# An antibody Fv against a halobacterial PhiH1 repressor-like protein

A loop methionine, flanked by a proline and a threonine, sat at the centre of this site, with several acidic side chains nearby. The target was a PhiH1 repressor-like protein from Halobacteria, possibly a single domain of it, and the binder was an antibody Fv.

Target sequence: MDESTTDASDEPAAETESENEAEQETDAEWMDPADKPILEFLQSEDAFEPSQLDEAGLCPGNFGAYRCRELTKYGLLNNPMTGVYEVSERGEQYLDGELDPSELEPDE

Starting Fv: VH: QVQLVQSGAEVKKPGASVKVSCKASGYTFTNNYIHWVRQAPGQGLEWMGYINTKSGTTKYNEKFRGKATMTSDTSASTAYMELSSLRSDDTAVYYCARYDPKEEDLLYWGQGTTVTVSS VL: DIVMTQSPSTLSASVGDRVTITCKASQDIDDYLAWYQQKPGKAPKLLISDANKLASGVPSRFSGSGSGTEFTLTISSLQPDDFATYFCQQSSKLPMTFGQGTKLEIK

A model of the two together, with the target as the first chain:
Amino acid sequence: MDESTTDASDEPAAETESENEAEQETDAEWMDPADKPILEFLQSEDAFEPSQLDEAGLCPGNFGAYRCRELTKYGLLNNPMTGVYEVSERGEQYLDGELDPSELEPDE
Amino acid sequence: QVQLVQSGAEVKKPGASVKVSCKASGYTFTNNYIHWVRQAPGQGLEWMGYINTKSGTTKYNEKFRGKATMTSDTSASTAYMELSSLRSDDTAVYYCARYDPKEEDLLYWGQGTTVTVSS
Amino acid sequence: DIVMTQSPSTLSASVGDRVTITCKASQDIDDYLAWYQQKPGKAPKLLISDANKLASGVPSRFSGSGSGTEFTLTISSLQPDDFATYFCQQSSKLPMTFGQGTKLEIK
């Protein structure tokens, strides 16, 4: 994974070798790097469908749909209707830095 | 068994307000969404919005923003919708409905509440 | 808003007929489409979700098909209980919107 600028202020990157910069690319092992951008998008937009993530350039629509289901299982999204998602109270807490997502368990 | 029972019919004058209730039974009321749908006489269905019954978080169809206010009371297992500044074109049947994850749509509907606005 | 257009607006048919009702979306909604049946004085009843998934307890003579912008509801052999108004509804984008309805009447 090239260092293509992540410029993310929350992860200032120094040059590292091998696979190592990927070790902390997410806030929990179950998470994908797309999850936080998805949560931020849904919080700041009325984006209720995974296809809107594709339109916004965040991820392919089918991958976004998969991640939205996973985020729902871990309680960071709510699913008010088929194809519709919104950020949950726990999702808001996560984005505010008030919740450690590594402690979450998935609902089956 | 899941059941949604709505309050009775209302007749109001223009300018008044009305609060429709939707009492749920047969499931855990919290961690669910109640949708509101209206149907004017002889017309189709219009989605008005939904409420998360645990958090009170709402999403409105923009057409009804400022007209409708959705709330819930978890201790009473009841969702409410208040319509303000009623006009004659607010005359309709108002339904509450619950999303069912297994059917992936609005499976459970209240019986409807007729609101009639006449001068 | 996504406009859902049903055709025909009124359909006359006899018991035993095959009936097809169409629904067209003003933009691509994938398969996020439901069909409802409504009888006078009653709440809508869910028939089909996800364009083609038959809801529990709905007779198998009902079927749905389509994706993208064009969808159909088919009743393979019309029964007396099927005379009602039918609505399609999209959930691809908020606000969720319904078609104007198709009234199925006895001929």
């Amino acid at each position: 994974m090239d260092e293509s600028t992540t410029d993310a202020s929350d992860e200032p990157a120094a040059e590292t070798e091998s696979e190592n910069e990927a070790e902390q690319e997410t806030d929990a092992e179950w998470m994908d790097p797309a999850d936080k951008p998805i949560l931020e998008f849904l919080q700041s937009e009325d984006a209720f469908e995974p296809s809107q993530l594709d339109e916004a350039g965040l991820c392919p629509g089918n991958f976004g749909a998969y991640r939205c289901r996973e985020l729902t299982k871990y309680g960071l999204l709510n699913n008010p209707m088929t194809g519709v998602y919104e950020v949950s109270e726990r999702g808001e807490q996560y984005l505010d830095g008030e919740l450690d997502p590594s402690e979450l368990e998935p609902d089956e | 068994q899941v059941q949604l029972v709505q309050s009775g019919a209302e007749v109001k004058k223009p300018g008044a307000s009305v609060k429709v209730s939707c009492k749920a039974s047969g499931y855990t009321f919290t961690n669910n969404y109640i949708h509101w749908v209206r149907q004017a006489p002889g017309q189709g269905l219009e989605w008005m919005g939904y409420i998360n019954t645990k958090s009170g978080t709402t999403k409105y169809n923009e057409k009804f923003r400022g007209k409708a206010t959705m709330t819930s009371d978890t201790s009473a297992s009841t969702a409410y919708m208040e319509l303000s500044s009623l006009r004659s074109d607010d005359t309709a049947v108002y339904y509450c409905a619950r999303y069912d994850p297994k059917e992936e749509d609005l499976l459970y509907w209240g019986q409807g509440t007729t609101v009639t606005v006449s001068s | 808003d996504i406009v859902m257009t049903q055709s025909p607006s009124t359909l006359s048919a006899s018991v035993g007929d095959r009936v097809t009702i169409t629904c067209k979306a003003s933009q691509d909604i994938d398969d996020y489409l439901a069909w409802y049946q409504q009888k006078p004085g009653k709440a809508p009843k869910l028939l089909i979700s996800d364009a083609n998934k038959l809801a529990s307890g709905v007779p198998s003579r009902f079927s749905g098909s389509g994706s993208g912008t064009e969808f159909t509801l088919t009743i393979s052999s019309l029964q007396p209980d099927d005379f009602a108004t039918y609505f399609c509804q999209q959930s691809s984008k908020l606000p969720m919107t319904f078609g104007q309805g198709t009234k199925l009447e006895i001929k």

Every structure and outcome here reflects a computer prediction of the interface, with nothing measured at the bench. Binder residues are marked HC (heavy chain) or LC (light chain), and unmarked residues belong to the target. Numbering is sequential along each chain and follows no antibody scheme. Each mutant was compared with its parent, the best design up to that point.

At the outset, Met81 lay among HC His35, Tyr99 and Leu106 and LC Ser91 and Met96. HC Tyr33 and Tyr50 rested against Pro80 and hydrogen-bonded to Glu86.

## Glu86 and the Met81 loop

The first mutant, HC T57K, replaced a CDR-H2 threonine that had no consistent contact with the target. It was predicted to boost binding and became the parent. The lysine reached Glu86 and lay against it, so a long, positively charged side chain probably suited this acidic surface.

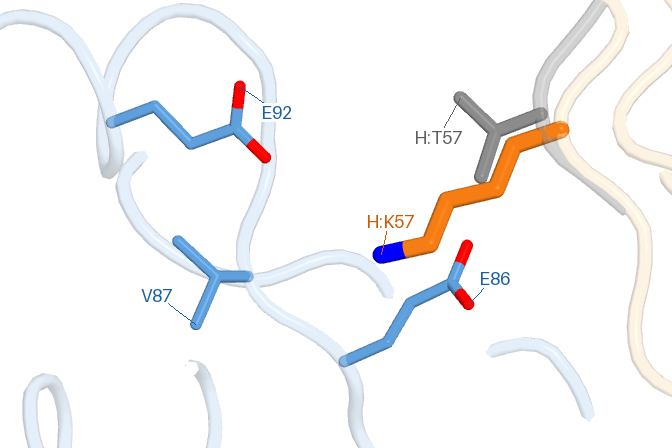
HC T57K near Glu86, Val87 and Glu92, with the old side chain gray, the new one orange and target residues blue. Here and below, any dashes link polar atoms that lie close in one sampled model; the text goes by what most predictions agree on, which may be fewer bonds.

HC H35A removed a CDR-H1 imidazole that hydrogen-bonded to the Pro80 backbone and touched Met81. Predicted affinity was far lower, and the Fv could no longer be placed reliably on the target. Alanine presumably left both an unpaired backbone carbonyl and a gap beside the methionine.

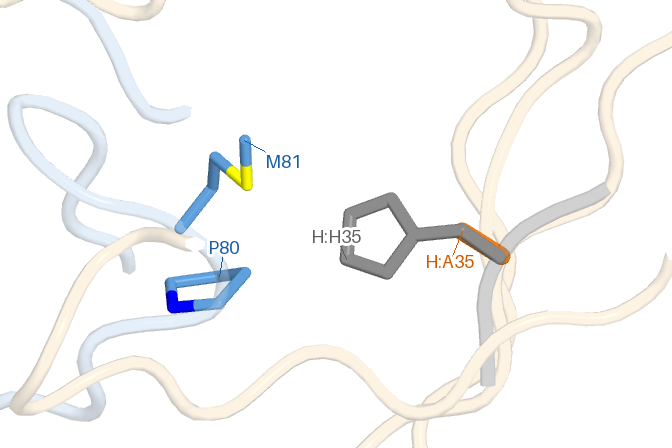
HC H35A, laid onto the parent's pose, with Pro80 and Met81.

In CDR-H3, HC E104I changed a glutamate whose backbone hydrogen-bonded to Thr82. This mutant was inferior by the score, and its binding mode was uncertain. Isoleucine could in principle make the same backbone bond, so that contact did not explain the loss.

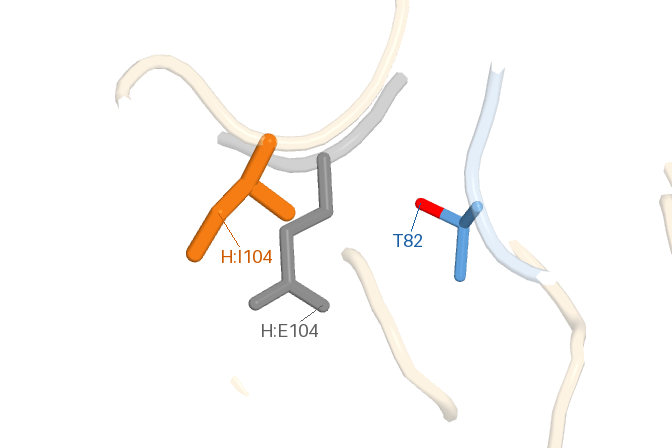
HC E104I beside Thr82.

HC H35G came paired with LC S92T, altering the histidine at Pro80 and Met81 along with a serine that grazed Glu49. The pair was predicted to diminish binding sharply and gave no dependable pose. Given the alanine result, losing the histidine was the likelier cause, though the threonine was not tested alone.

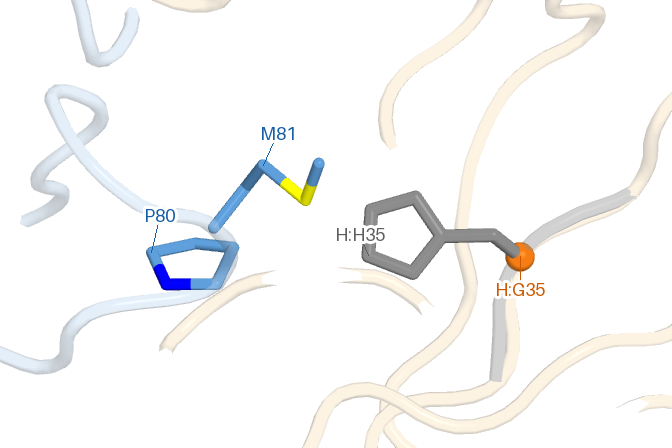
HC H35G, superposed on the parent's pose, with Pro80 and Met81.

## The Phe48, Glu49 and Val84 flank

LC K93N shortened a CDR-L3 lysine that only brushed Glu49 and Gln52. Predicted affinity was about the same, and the parent stayed. The asparagine settled against Glu49, and the positive charge here appeared to have contributed little.

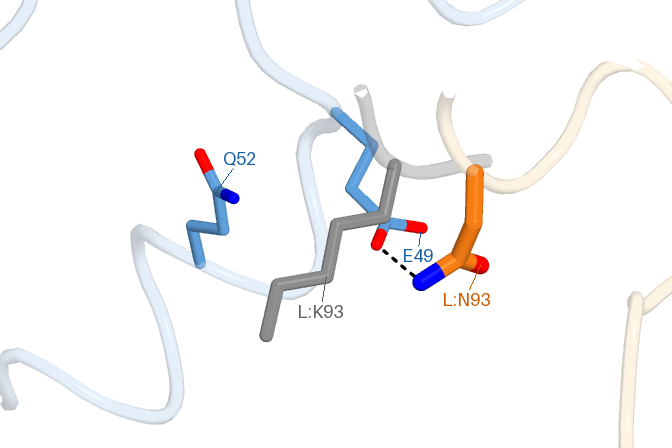
LC K93N with Glu49 and Gln52.

The next mutant combined HC Y50F with LC L94P. The tyrosine had touched Pro80 and hydrogen-bonded to Glu86, while the leucine had leaned on Val84. The combination was superior by the score, and both mutations were carried forward.

The Fv shifted, bringing HC Phe50 against Phe48, Pro80, Met81 and Val84, and LC Pro94 against Glu49, Met81 and Val84. Framework residue HC Trp47 now met Met81, HC Asn52 hydrogen-bonded to Glu86, and HC Lys54 formed a salt bridge with Glu89. In exchange, HC Lys59 lost its salt bridge to Asp46, and HC Tyr99 and Glu104 lost hydrogen bonds to Asn79 and Thr82, respectively. Fuller hydrophobic packing around Met81 probably outweighed those losses, but neither mutation could be credited alone.

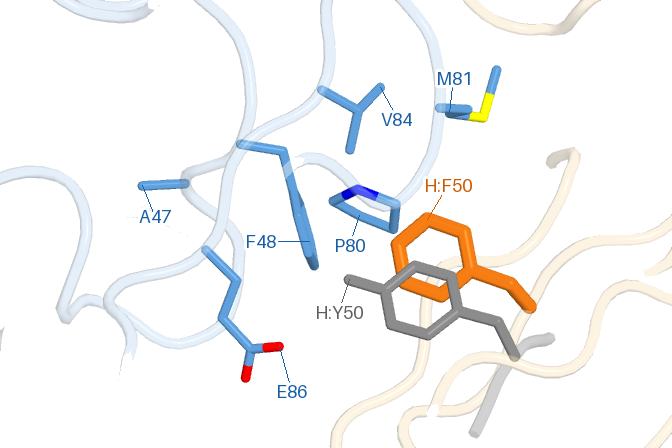
HC Y50F among Phe48, Pro80, Met81, Val84 and Glu86.

## From Asn78 to Val84

HC P101K replaced a CDR-H3 proline in glancing contact with Asn79. Predicted affinity was lower. The lysine merely skimmed Thr72, so the loop may have given up rigidity without gaining a useful partner.

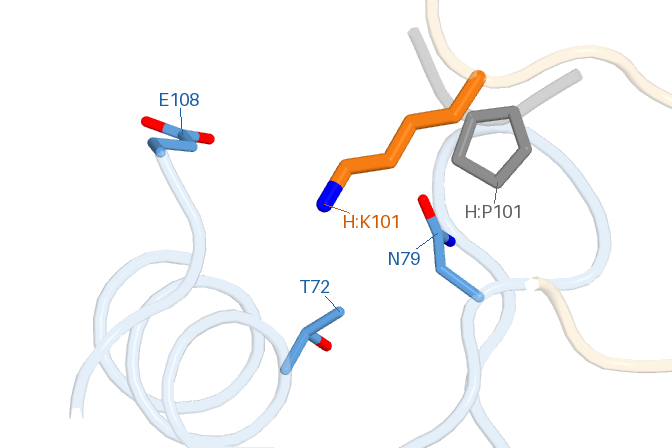
HC P101K with Thr72, Asn79 and Glu108.

HC Y33F took the hydroxyl off a tyrosine that hydrogen-bonded to Asn78 and Glu86 and lay against both, as well as Pro80. The mutant was far inferior by the score, and no convincing complex emerged. Since the ring remained, the hydroxyl's bonds were probably what mattered. The same substitution that had been accommodated at HC position 50 was costly here.

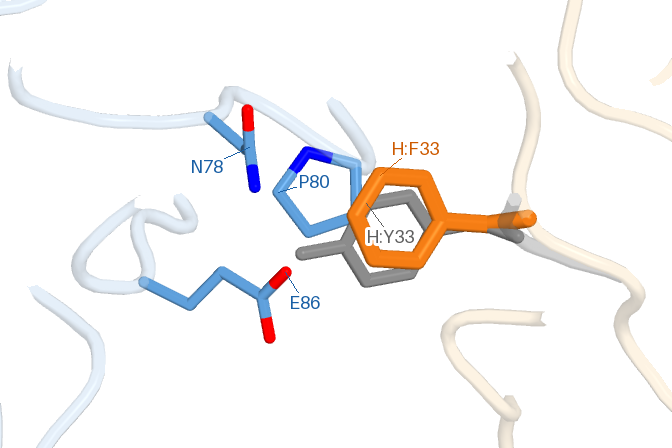
HC Y33F with Asn78, Pro80 and Glu86.

LC P94M put a flexible side chain where proline touched Glu49, Met81 and Val84. It was predicted to diminish binding. Methionine kept those neighbours, and HC Lys57 gained a salt bridge to Glu86, but HC Trp47 and Phe50 came away from Met81 and HC Lys59 lost a salt bridge to Glu49. Proline's compact, rigid ring may have helped the surrounding residues seat properly.

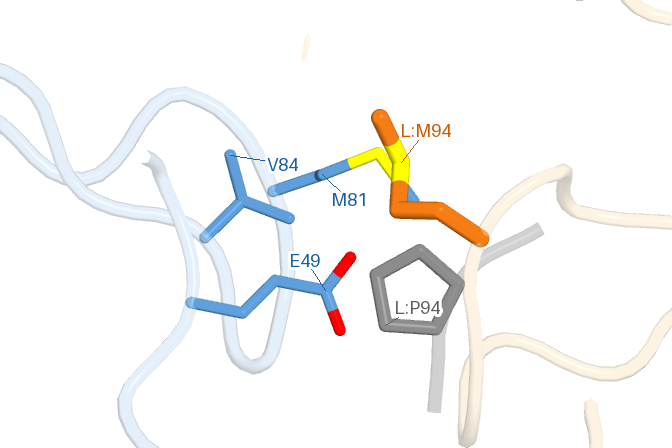
LC P94M with Glu49, Met81 and Val84.

LC S91H enlarged a serine that by now scarcely reached Thr82. Predicted affinity was higher, and this mutant became the parent. The histidine hydrogen-bonded to Thr82, plausibly spanning a gap too wide for serine. Across the interface, HC Lys54 also gained packing against Glu89.

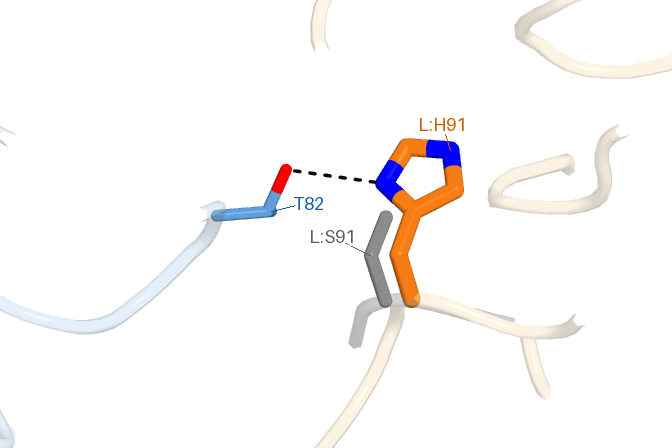
LC S91H beside Thr82.

Next door, LC S92D put a charge on a position with no lasting target contact. The mutant was roughly level by the score and was not kept. The aspartate found no partner either, which probably explained why the acidic target tolerated it.

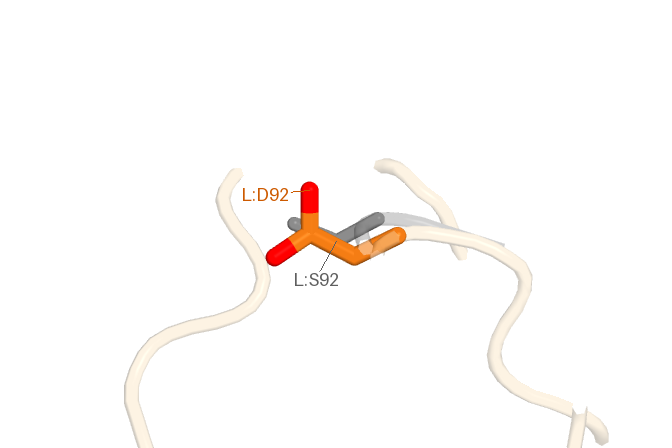
LC S92D, with no target residue close enough to draw.

## The heavy-chain loops and adjoining CDR-L3

HC K57T and HC E104S were made together. In this parent the lysine hydrogen-bonded to the backbone of Leu42, Ser44 and Ala47 and lay along Glu45, Phe48 and Glu86, whereas the glutamate had no regular contact. Predicted affinity was much lower. The restored threonine touched and hydrogen-bonded to Glu86 only, and the serine engaged nothing. The lysine was the likelier loss, since an ammonium group pairs well with the exposed carbonyls at a helix end, although the two mutations were not separated.

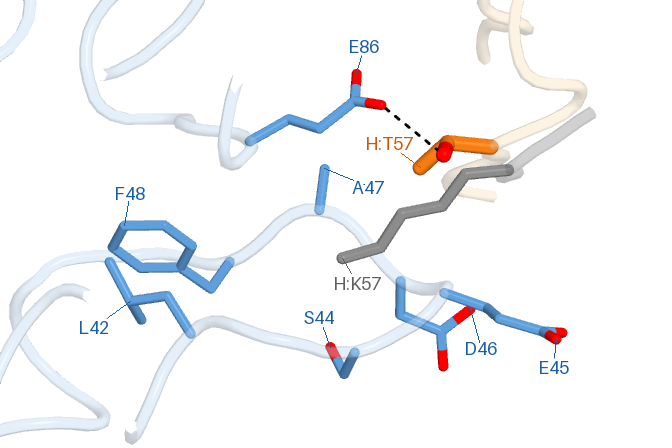
HC K57T with Leu42, Ser44, Glu45, Ala47, Phe48 and Glu86.

HC K102S and HC D105V removed opposite charges from CDR-H3, neither in steady contact with the target. Together they were predicted to boost binding, and both passed into the parent. The new side chains also stayed clear of the target, while LC His91 gained a backbone hydrogen bond to Thr82 and LC Pro94 slipped off Met81. An indirect effect on loop shape was possible, but the contacts offered no clear explanation.

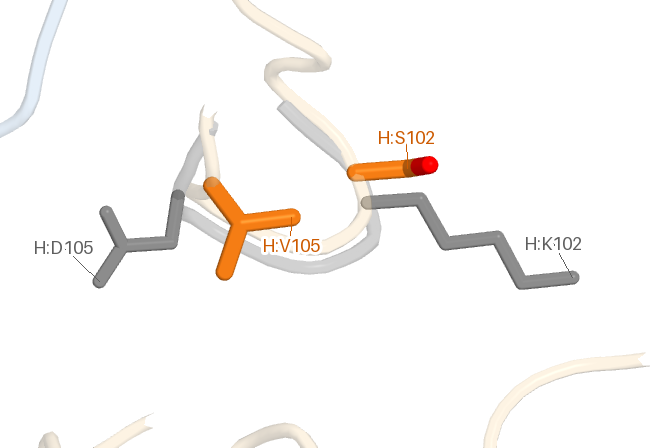
HC K102S and HC D105V, with no target residue near enough to show.

HC N52K with LC P94F changed an asparagine hydrogen-bonded to Glu86 and the proline resting on Val84. By the score, this was far inferior to the parent. The new lysine formed a salt bridge with Glu86, and the phenylalanine touched Glu49, Met81 and Val84. However, HC Ser55 lost its hydrogen bond to Glu86, and HC Lys57 lost those to Leu42 and Ala47. One or both larger residues seemed to have disturbed a network worth more than the new contacts.

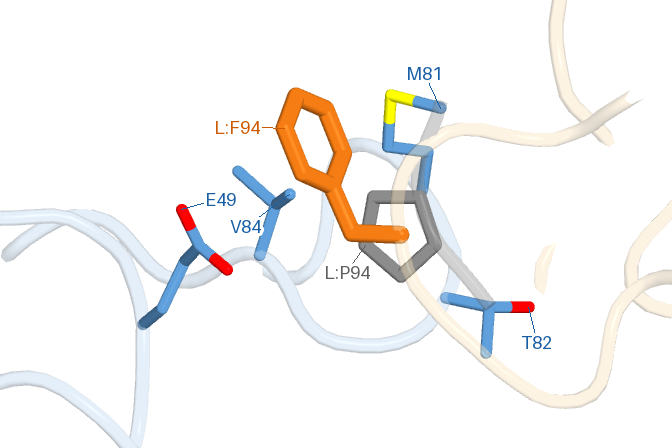
LC P94F with Glu49, Met81, Thr82 and Val84.

Another mutant joined HC K57I to LC P94G, replacing the lysine bonded to the target backbone and, again, the proline on Val84. It was predicted to diminish binding greatly. Isoleucine still touched Phe48 and Glu86 but had no side-chain donor for the carbonyls, glycine hardly reached Met81, and HC Lys54 lost its packing on Glu89. Missing hydrogen bonds and a looser CDR-L3 could both have contributed.

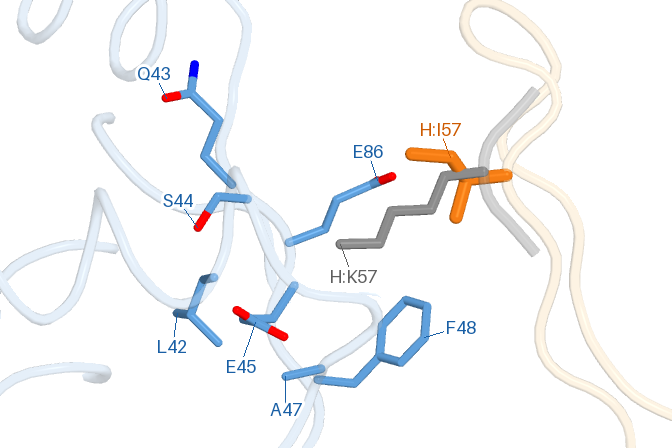
HC K57I with Leu42, Ser44, Ala47, Phe48 and Glu86.

HC F50Y with LC P94M returned a hydroxyl to the ring nestled among Phe48, Pro80, Met81 and Val84, and exchanged the proline beside Val84. Predicted affinity was lower. The tyrosine kept those contacts and hydrogen-bonded to Glu86, and the methionine touched Met81 and Val84. But HC Asn52 let go of Glu86, so one bond had apparently just displaced another, and HC Lys54 no longer lay against Glu89. Because LC P94M had already been unfavourable alone, the tyrosine's share remained unclear.

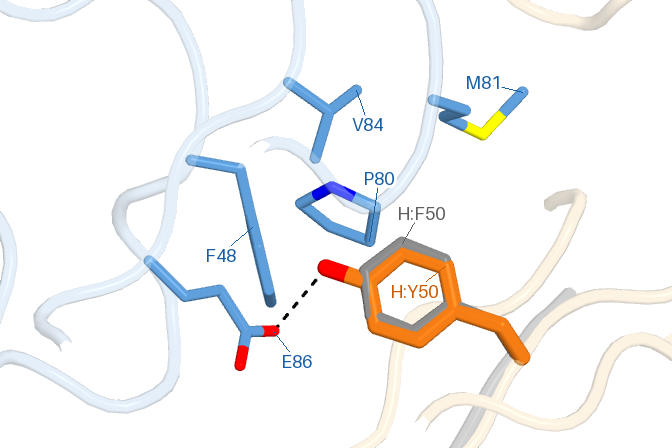
HC F50Y with Phe48, Pro80, Met81, Val84 and Glu86.

HC H35I and HC N52K altered the histidine at Pro80 and Met81 and the asparagine at Glu86. The result was far inferior by the score. Isoleucine made only marginal contact with Met81 and could not bond to the Pro80 backbone, while the lysine again paired with Glu86. HC Tyr33 left Asn78 and picked up Met81, HC Trp47 lost Met81, and HC Lys57 added contacts with Asp46 and Ala47. Hydrophobic bulk seemed a poor substitute for histidine, though the new lysine may have shared the blame.

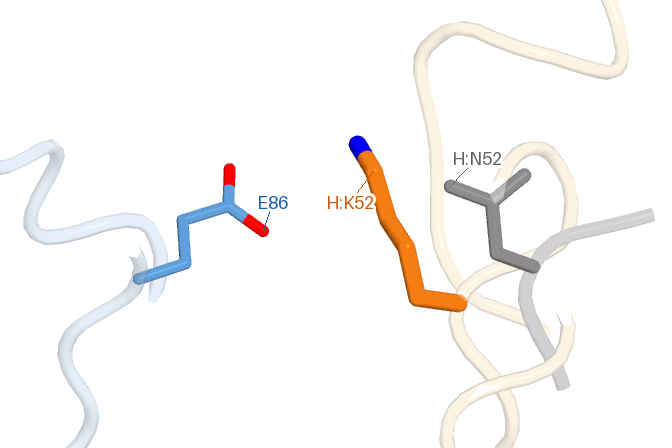
HC N52K beside Glu86, with the parent laid onto the mutant's pose.

HC K59V replaced a lysine that lay across Phe48 and Val84 and formed a salt bridge with Glu49. The mutation was predicted to diminish binding. Valine retained only Phe48, HC Phe50 lost Phe48 and Met81, and HC Asn52 lost its packing against Glu86. The lysine had probably served twice over, with its aliphatic stem on the hydrophobic patch and its tip at the carboxylate.

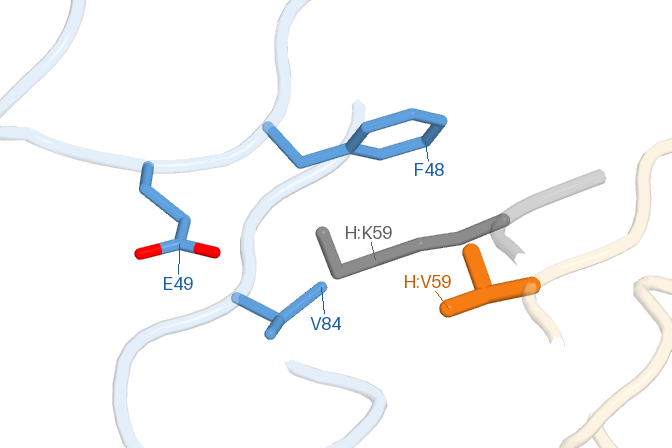
HC K59V with Phe48, Glu49 and Val84.

## The whole interface

The best design carried HC Y50F, T57K, K102S and D105V together with LC S91H and L94P. Its predicted affinity was far higher than that of the starting Fv, and its interface was modelled with confidence.

Final Fv: VH: QVQLVQSGAEVKKPGASVKVSCKASGYTFTNNYIHWVRQAPGQGLEWMGFINTKSGKTKYNEKFRGKATMTSDTSASTAYMELSSLRSDDTAVYYCARYDPSEEVLLYWGQGTTVTVSS VL: DIVMTQSPSTLSASVGDRVTITCKASQDIDDYLAWYQQKPGKAPKLLISDANKLASGVPSRFSGSGSGTEFTLTISSLQPDDFATYFCQQHSKPPMTFGQGTKLEIK

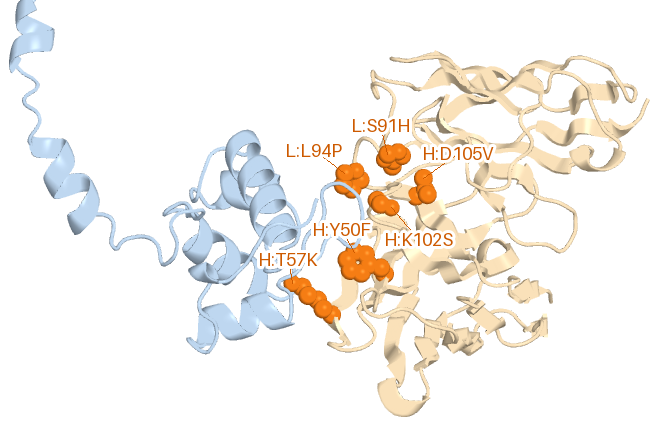
The final complex, with the target pale blue, the binder pale orange and side chains that differ from the start as orange spheres.

The predictions favoured a largely hydrophobic cradle for Pro80, Met81 and Val84, built from aromatic HC Trp47, Phe50 and Tyr99, with LC Met96 and a compact LC Pro94. Around it they favoured well-placed hydrogen bonds: HC Tyr33 to Asn78 and Glu86, HC His35 to the Pro80 backbone, and HC Tyr99 and LC His91 to Thr82. In CDR-H2, small polar HC Asn52 and Ser55 served Glu86, while the long HC Lys54, Lys57 and Lys59 reached Glu89, the carbonyls from Leu42 to Ala47, and Glu49, respectively. LC positions 92 and 93 each tolerated a polar replacement.

The changes to avoid, by these predictions, were removing the HC Tyr33 hydroxyl, replacing HC His35 or LC Pro94, and shortening HC Lys57 or Lys59. Positive charge was no general remedy for this acidic target, since every mutant with lysine at HC position 52 or 101 fell behind its parent. Lysine was favoured where it reached a carboxylate or backbone carbonyls and left the neighbouring hydrogen bonds intact.